Designing a minibinder against a Qipengyuania pilus assembly protein

The target is a pilus assembly protein from Qipengyuania, or possibly one domain of it: MISRIAKRLASETRGNATLELAFATPILLTMALASVDATMGFMHRMKMQQYAQVGADYVFAKMESVPLDPVIKAEMVLATGLPANKITVTSWIECDSSKANQTLGICNKPTAVVTKFVKIEVKDTYTPILNIPGYANYVKSFDYTGHVTVQTQ

The starting binder is: MSRRELEDKKANKEALLKRNQRAKKDVKKVMKRLKENMKKSPDSPERRREKKAILKELKQEIKELEQIMKQLRKQIKELEAMIAA

All structures and effects described here come from computational prediction of the binding interface, and none has been measured.

1. The substitutions L16W, R19K and Q75Y together enhance predicted binding. On the binder's first helix, L16 only grazes target V66 and Q153, whereas the broad tryptophan ring rests against both. R19 hydrogen-bonds to the backbone of target M63 and touches V66; the lysine instead lies against S65 and bonds to Q153. On the second helix, Y75 makes no steady contact, giving up the glutamine's hold on target C107 and P110. Fuller packing at position 16 is a plausible source of the gain, though no substitution is isolated. This design becomes the reference.

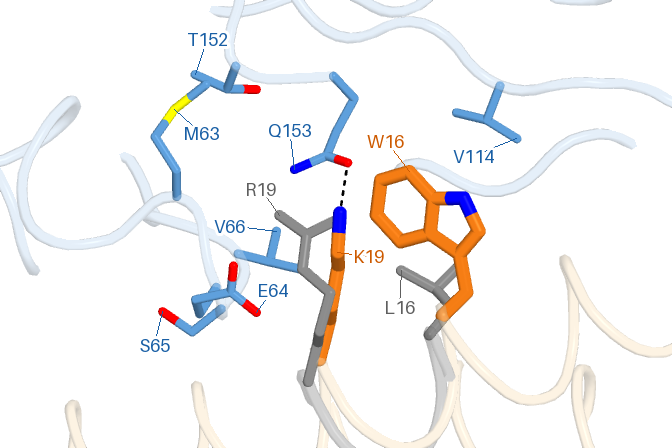
R19K and L16W near target M63, S65, V66 and Q153, with old side chains in gray, new ones in orange and target residues in blue. In every panel, a dashed line is a polar contact in that particular model; the discussion ignores those that don't recur across predictions.

2. The E50G, Y75V variant is predicted to bind less tightly than the reference. Binder E50, on the second helix, leans on target A84 and hydrogen-bonds to its backbone, while glycine hardly reaches it. Neither residue at position 75 makes steady contact here. The lost bond and glycine's poor helix propensity may both contribute. Neither substitution is kept.

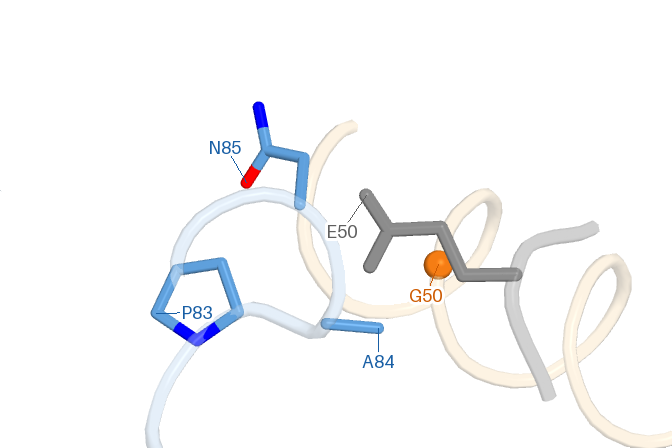
E50G beside target P83, A84 and N85.

3. Judged against the reference, the K13F, N37V, Q71E variant has a far looser predicted hold. No reliable pose emerges, so its contacts are unknown. Beforehand, binder N37 touches target L78, while K13 and Q71 have no steady partner. These contacts do not explain the collapse, and all three substitutions are discarded.

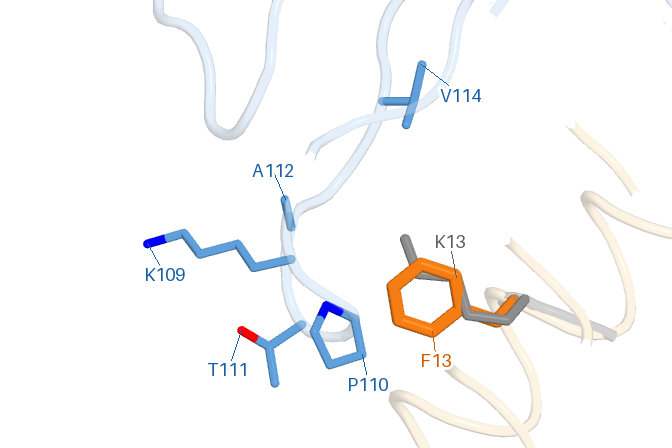
K13F, with the variant laid onto the earlier design's pose, near target P110, T111 and A112.

4. With K9A and L58M in place, the target is predicted to be engaged better than by the reference. Binder K9 merely brushes target T111, but the small alanine settles against it. M58, on the second helix, covers the same nonpolar pair as leucine, target P70 and V71. Elsewhere, binder V30, I68 and Y75 gain contact with target V71, I106 and C107, respectively. A short side chain and a flexible one may together let the helices seat more closely. This design is the new reference.

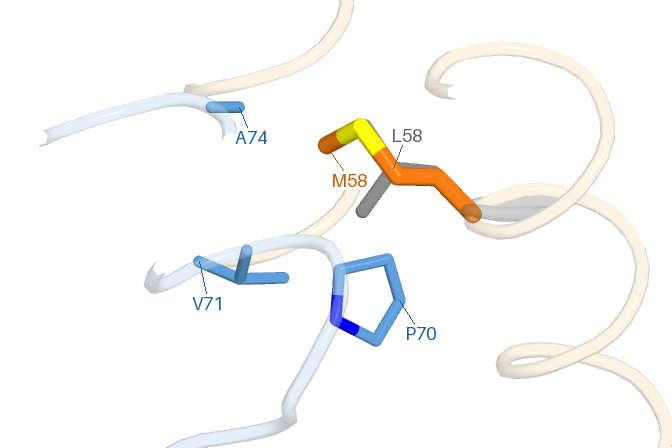
L58M beside target P70, V71 and A74.

5. The substitutions L34I, R47E and E50V greatly diminish predicted binding. Binder L34 rests on target L78, which isoleucine only skims. E47 loses the arginine's hydrogen bond to the target G81 backbone and its contact with P83, and V50 cannot supply the side-chain bond to A84. Several neighboring contacts thus weaken at once, and the β-branched isoleucine and valine may also suit their helices poorly. The reference stands.

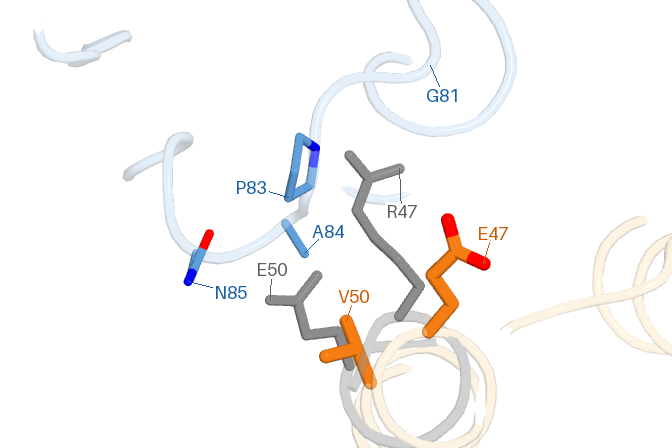
E50V and R47E near target G81, P83 and A84.

6. The E78V variant is predicted to bind about as tightly as the reference. Near the end of the second helix, valine sits against target P110, which the glutamate scarcely meets. However, binder K13 loses contact with P110, and Y75 with target C107 and N108. The gain and losses may cancel, and the substitution is not retained.

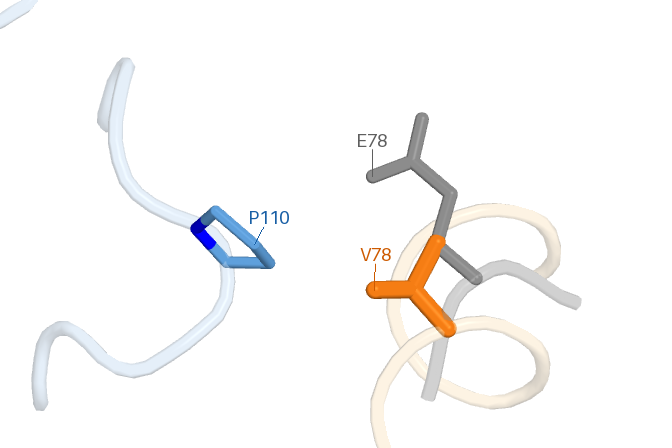
E78V beside target P110.

7. Judged against the reference, the R22H variant's predicted hold is neither firmer nor looser. Histidine preserves this first-helix position's hydrogen bond to the backbone of target E64 and its contact with S65, but gives up the salt bridge to E64. That charge pair therefore appears dispensable. The reference keeps R22.

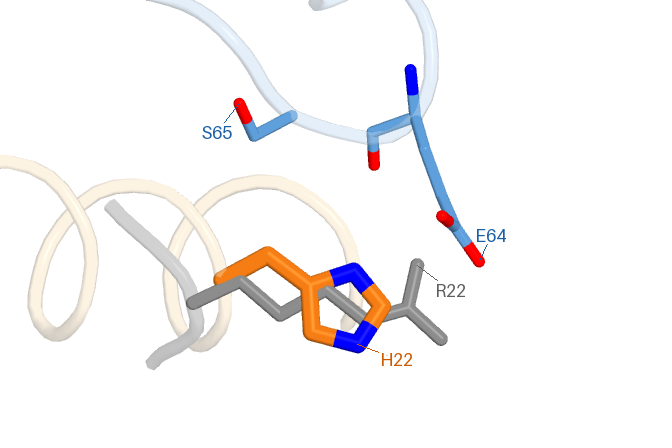
R22H beside target E64 and S65.

8. With A23L in place, predicted engagement is far worse than in the reference. Binder A23 nestles against target V66. Leucine touches more of that loop, from S65 through L68, yet binder R22 loses contact with target S65 and binder L65 with target L68. The larger side chain probably props the helices away from the surface, so extra contact at one residue need not mean a better fit. Alanine stays.

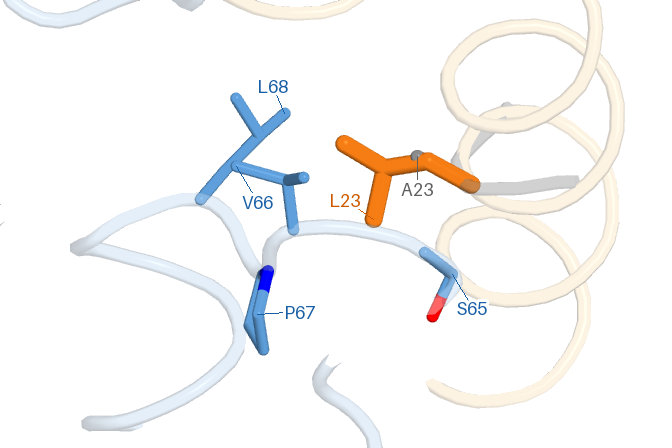
A23L against target S65, V66, P67 and L68.

9. The substitution Y75L diminishes predicted binding. In the present reference, binder Y75 lies along target I106, C107, N108 and P110 and hydrogen-bonds to the backbone of C107 and N108. Leucine retains only the contact with P110. Tyrosine's reach and hydroxyl group seem suited to a loop that offers both nonpolar surface and exposed backbone, although its contacts vary between models. Y75 is retained.

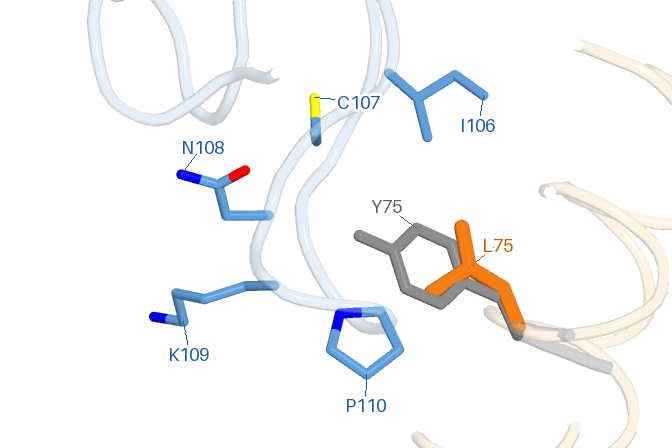
Y75L beside the target loop from I106 to P110.

10. The L79T variant is predicted to bind less tightly than the reference. Binder L79 rests on the ring of target P110, whereas the shorter, more polar threonine finds no steady partner. Binder M1 and A9 also lose target T111, and K13 loses P110. The leucine may therefore help seat both ends of the binder against this loop, and it is kept.

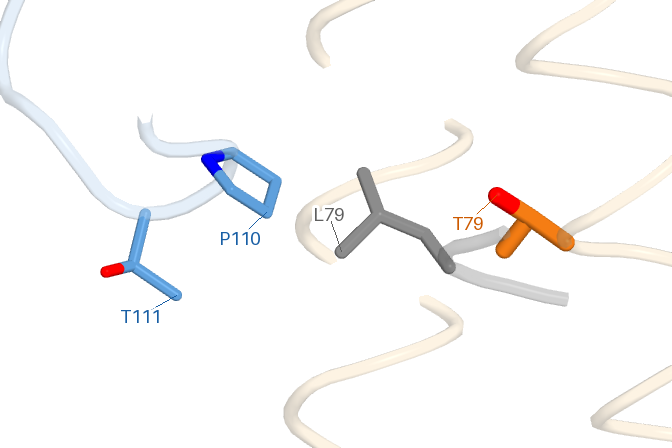
L79T near target P110 and T111.

11. Judged against the reference, the R33K, R47E variant has about the same predicted hold. At binder position 33, lysine reproduces the arginine's salt bridge with target E75 and its contact with L78. E47 again loses target G81 and P83, this time without a net penalty. The large drop in design 5 thus more likely involves L34I, E50V or the combination than R47E alone. The reference is unchanged.

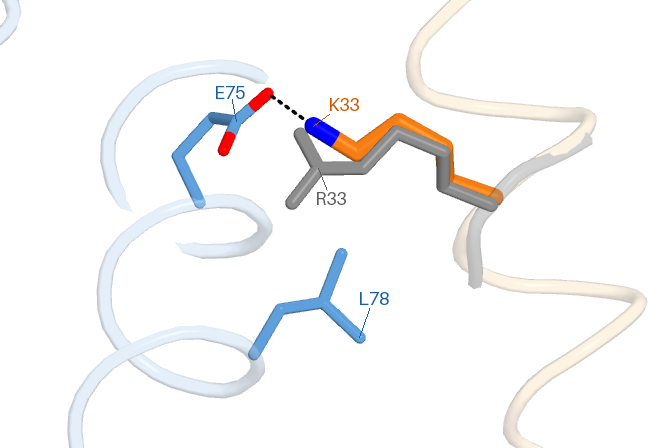
R33K beside target E75 and L78.

12. With D26E in place, the target is predicted to be engaged as well as by the reference. Both acids form a salt bridge from the first helix to target K62. The longer glutamate exchanges a hydrogen bond to target S65 for one to Y58, but also approaches the like charge of target E75, which may offset any benefit. D26 remains.

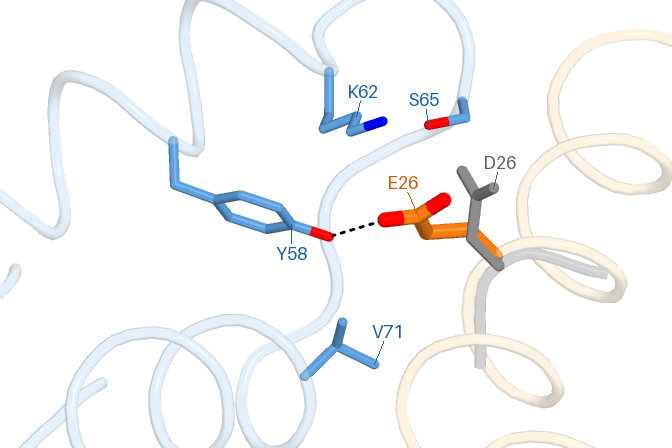
D26E among target Y58, K62, S65 and V71.

13. The substitution K13N enhances predicted binding. In the reference, binder K13 touches target P110 and hydrogen-bonds to the backbone of A112; asparagine bonds to the backbone of P110 instead. A short amide may make such a bond at a lower cost in flexibility than lysine. The gain comes even though binder Y75 loses packing against target C107 and N108. This design becomes the reference.

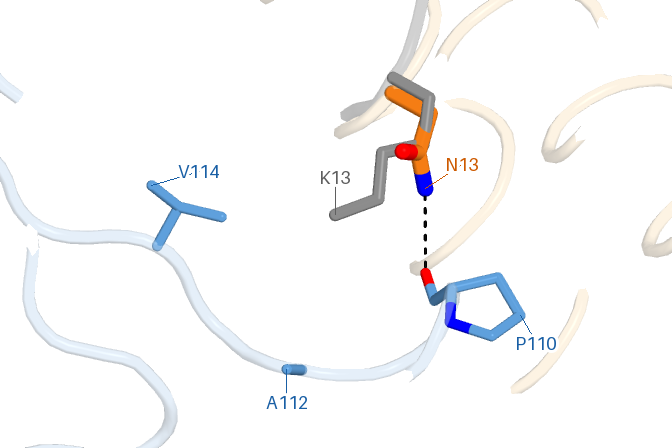
K13N near target P110, A112 and V114.

14. The D26E, E50Q, E57Y variant is predicted to bind about as tightly as the reference. Binder E26 behaves as in design 12. Q50 keeps the hydrogen bond to the target A84 backbone and adds contact with P83, suggesting that this position needs hydrogen bonding more than charge. Y57, like the glutamate it replaces, lies against target P70. None of the three is carried forward.

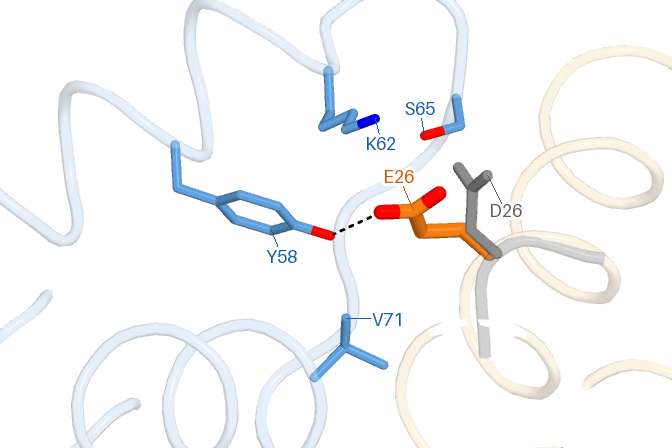
D26E near target Y58, K62 and S65.

15. Judged against the reference, the N13M, W16L variant's predicted hold is far looser. Binder M13 touches target P110 but loses the backbone hydrogen bond. W16 spans target V66, K116 and Q153, whereas leucine only brushes Q153, and neighboring binder K19 loses its bond to that residue too. The result is consistent with the gains in designs 1 and 13, though the loss cannot be divided between the substitutions. Both are rejected.

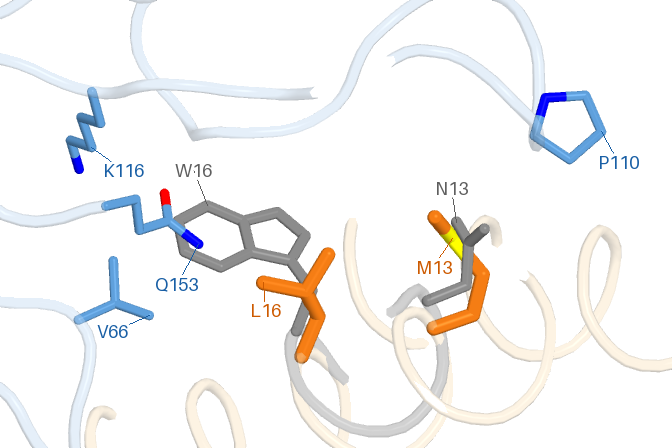
W16L and N13M near target V66, P110, K116 and Q153.

16. With L6M and K19V in place, predicted engagement is worse than in the reference. Binder position 6 has no steady target contact with either residue. V19 touches target S65 and V66 but lacks the lysine's bond to Q153 and contact with E64. Nearby, binder W16 loses target V66, and A23 loses its backbone bond to S65. Position 19 is the likelier cause, as a short nonpolar side chain cannot bridge these polar groups. Neither substitution is kept.

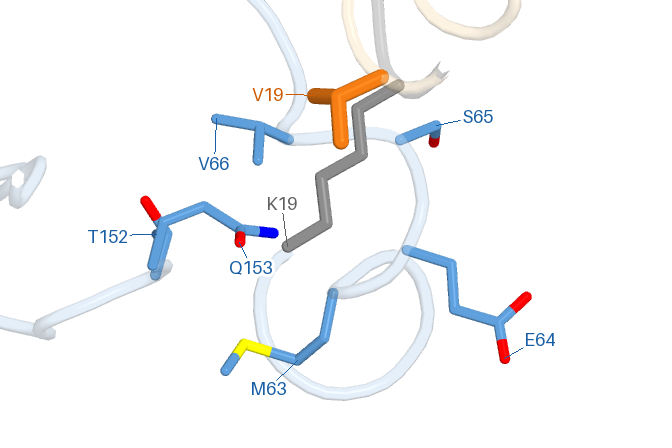
K19V near target E64, S65, V66 and Q153.

The best binder overall is design 13, which carries K9A, K13N, L16W, R19K, L58M and Q75Y and is predicted to bind far better than the starting design. Its sequence is: MSRRELEDAKANNEAWLKKNQRAKKDVKKVMKRLKENMKKSPDSPERRREKKAILKEMKQEIKELEQIMKQLRKYIKELEAMIAA

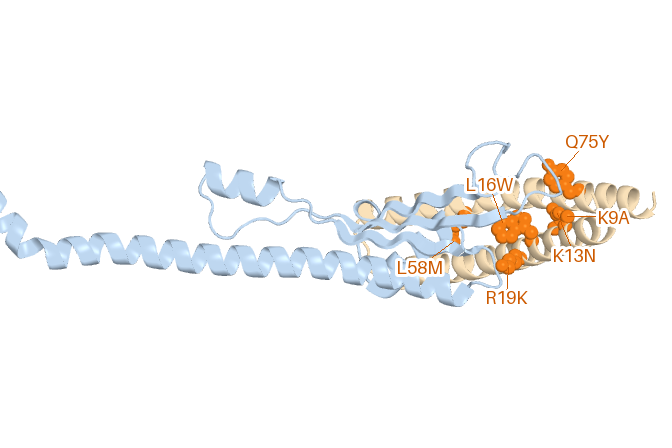
The whole final complex, with the target in pale blue, the binder in pale orange and the side chains that differ from the start as orange spheres.

The predictions favor a binder whose two helices lie close against the target's loops and the helix running from P70 to L78. Around target E64 to V66 and Q153, they favor a large aromatic at binder position 16, a long polar side chain at 19 and a small residue at 23. An acid at 26 pairs with target K62, and a base at 33 with target E75. The nonpolar surface of target P70, V71 and L78 is covered by binder M58, V30 and L34, while glutamate or glutamine at 50 bonds to the target A84 backbone. At the target loop from I106 to T111, the favored binder residues are asparagine at 13, tyrosine at 75 and leucine at 79, with alanine at 9 as part of a favorable pair.

Positive charge at binder positions 22 and 47 appears optional. The predictions most directly disfavor bulk at 23, leucine at 75 and threonine at 79. From combined substitutions, they also suggest avoiding a smaller side chain at 16, or nonpolar residues that give up the hydrogen bonds at 13, 19 and 50.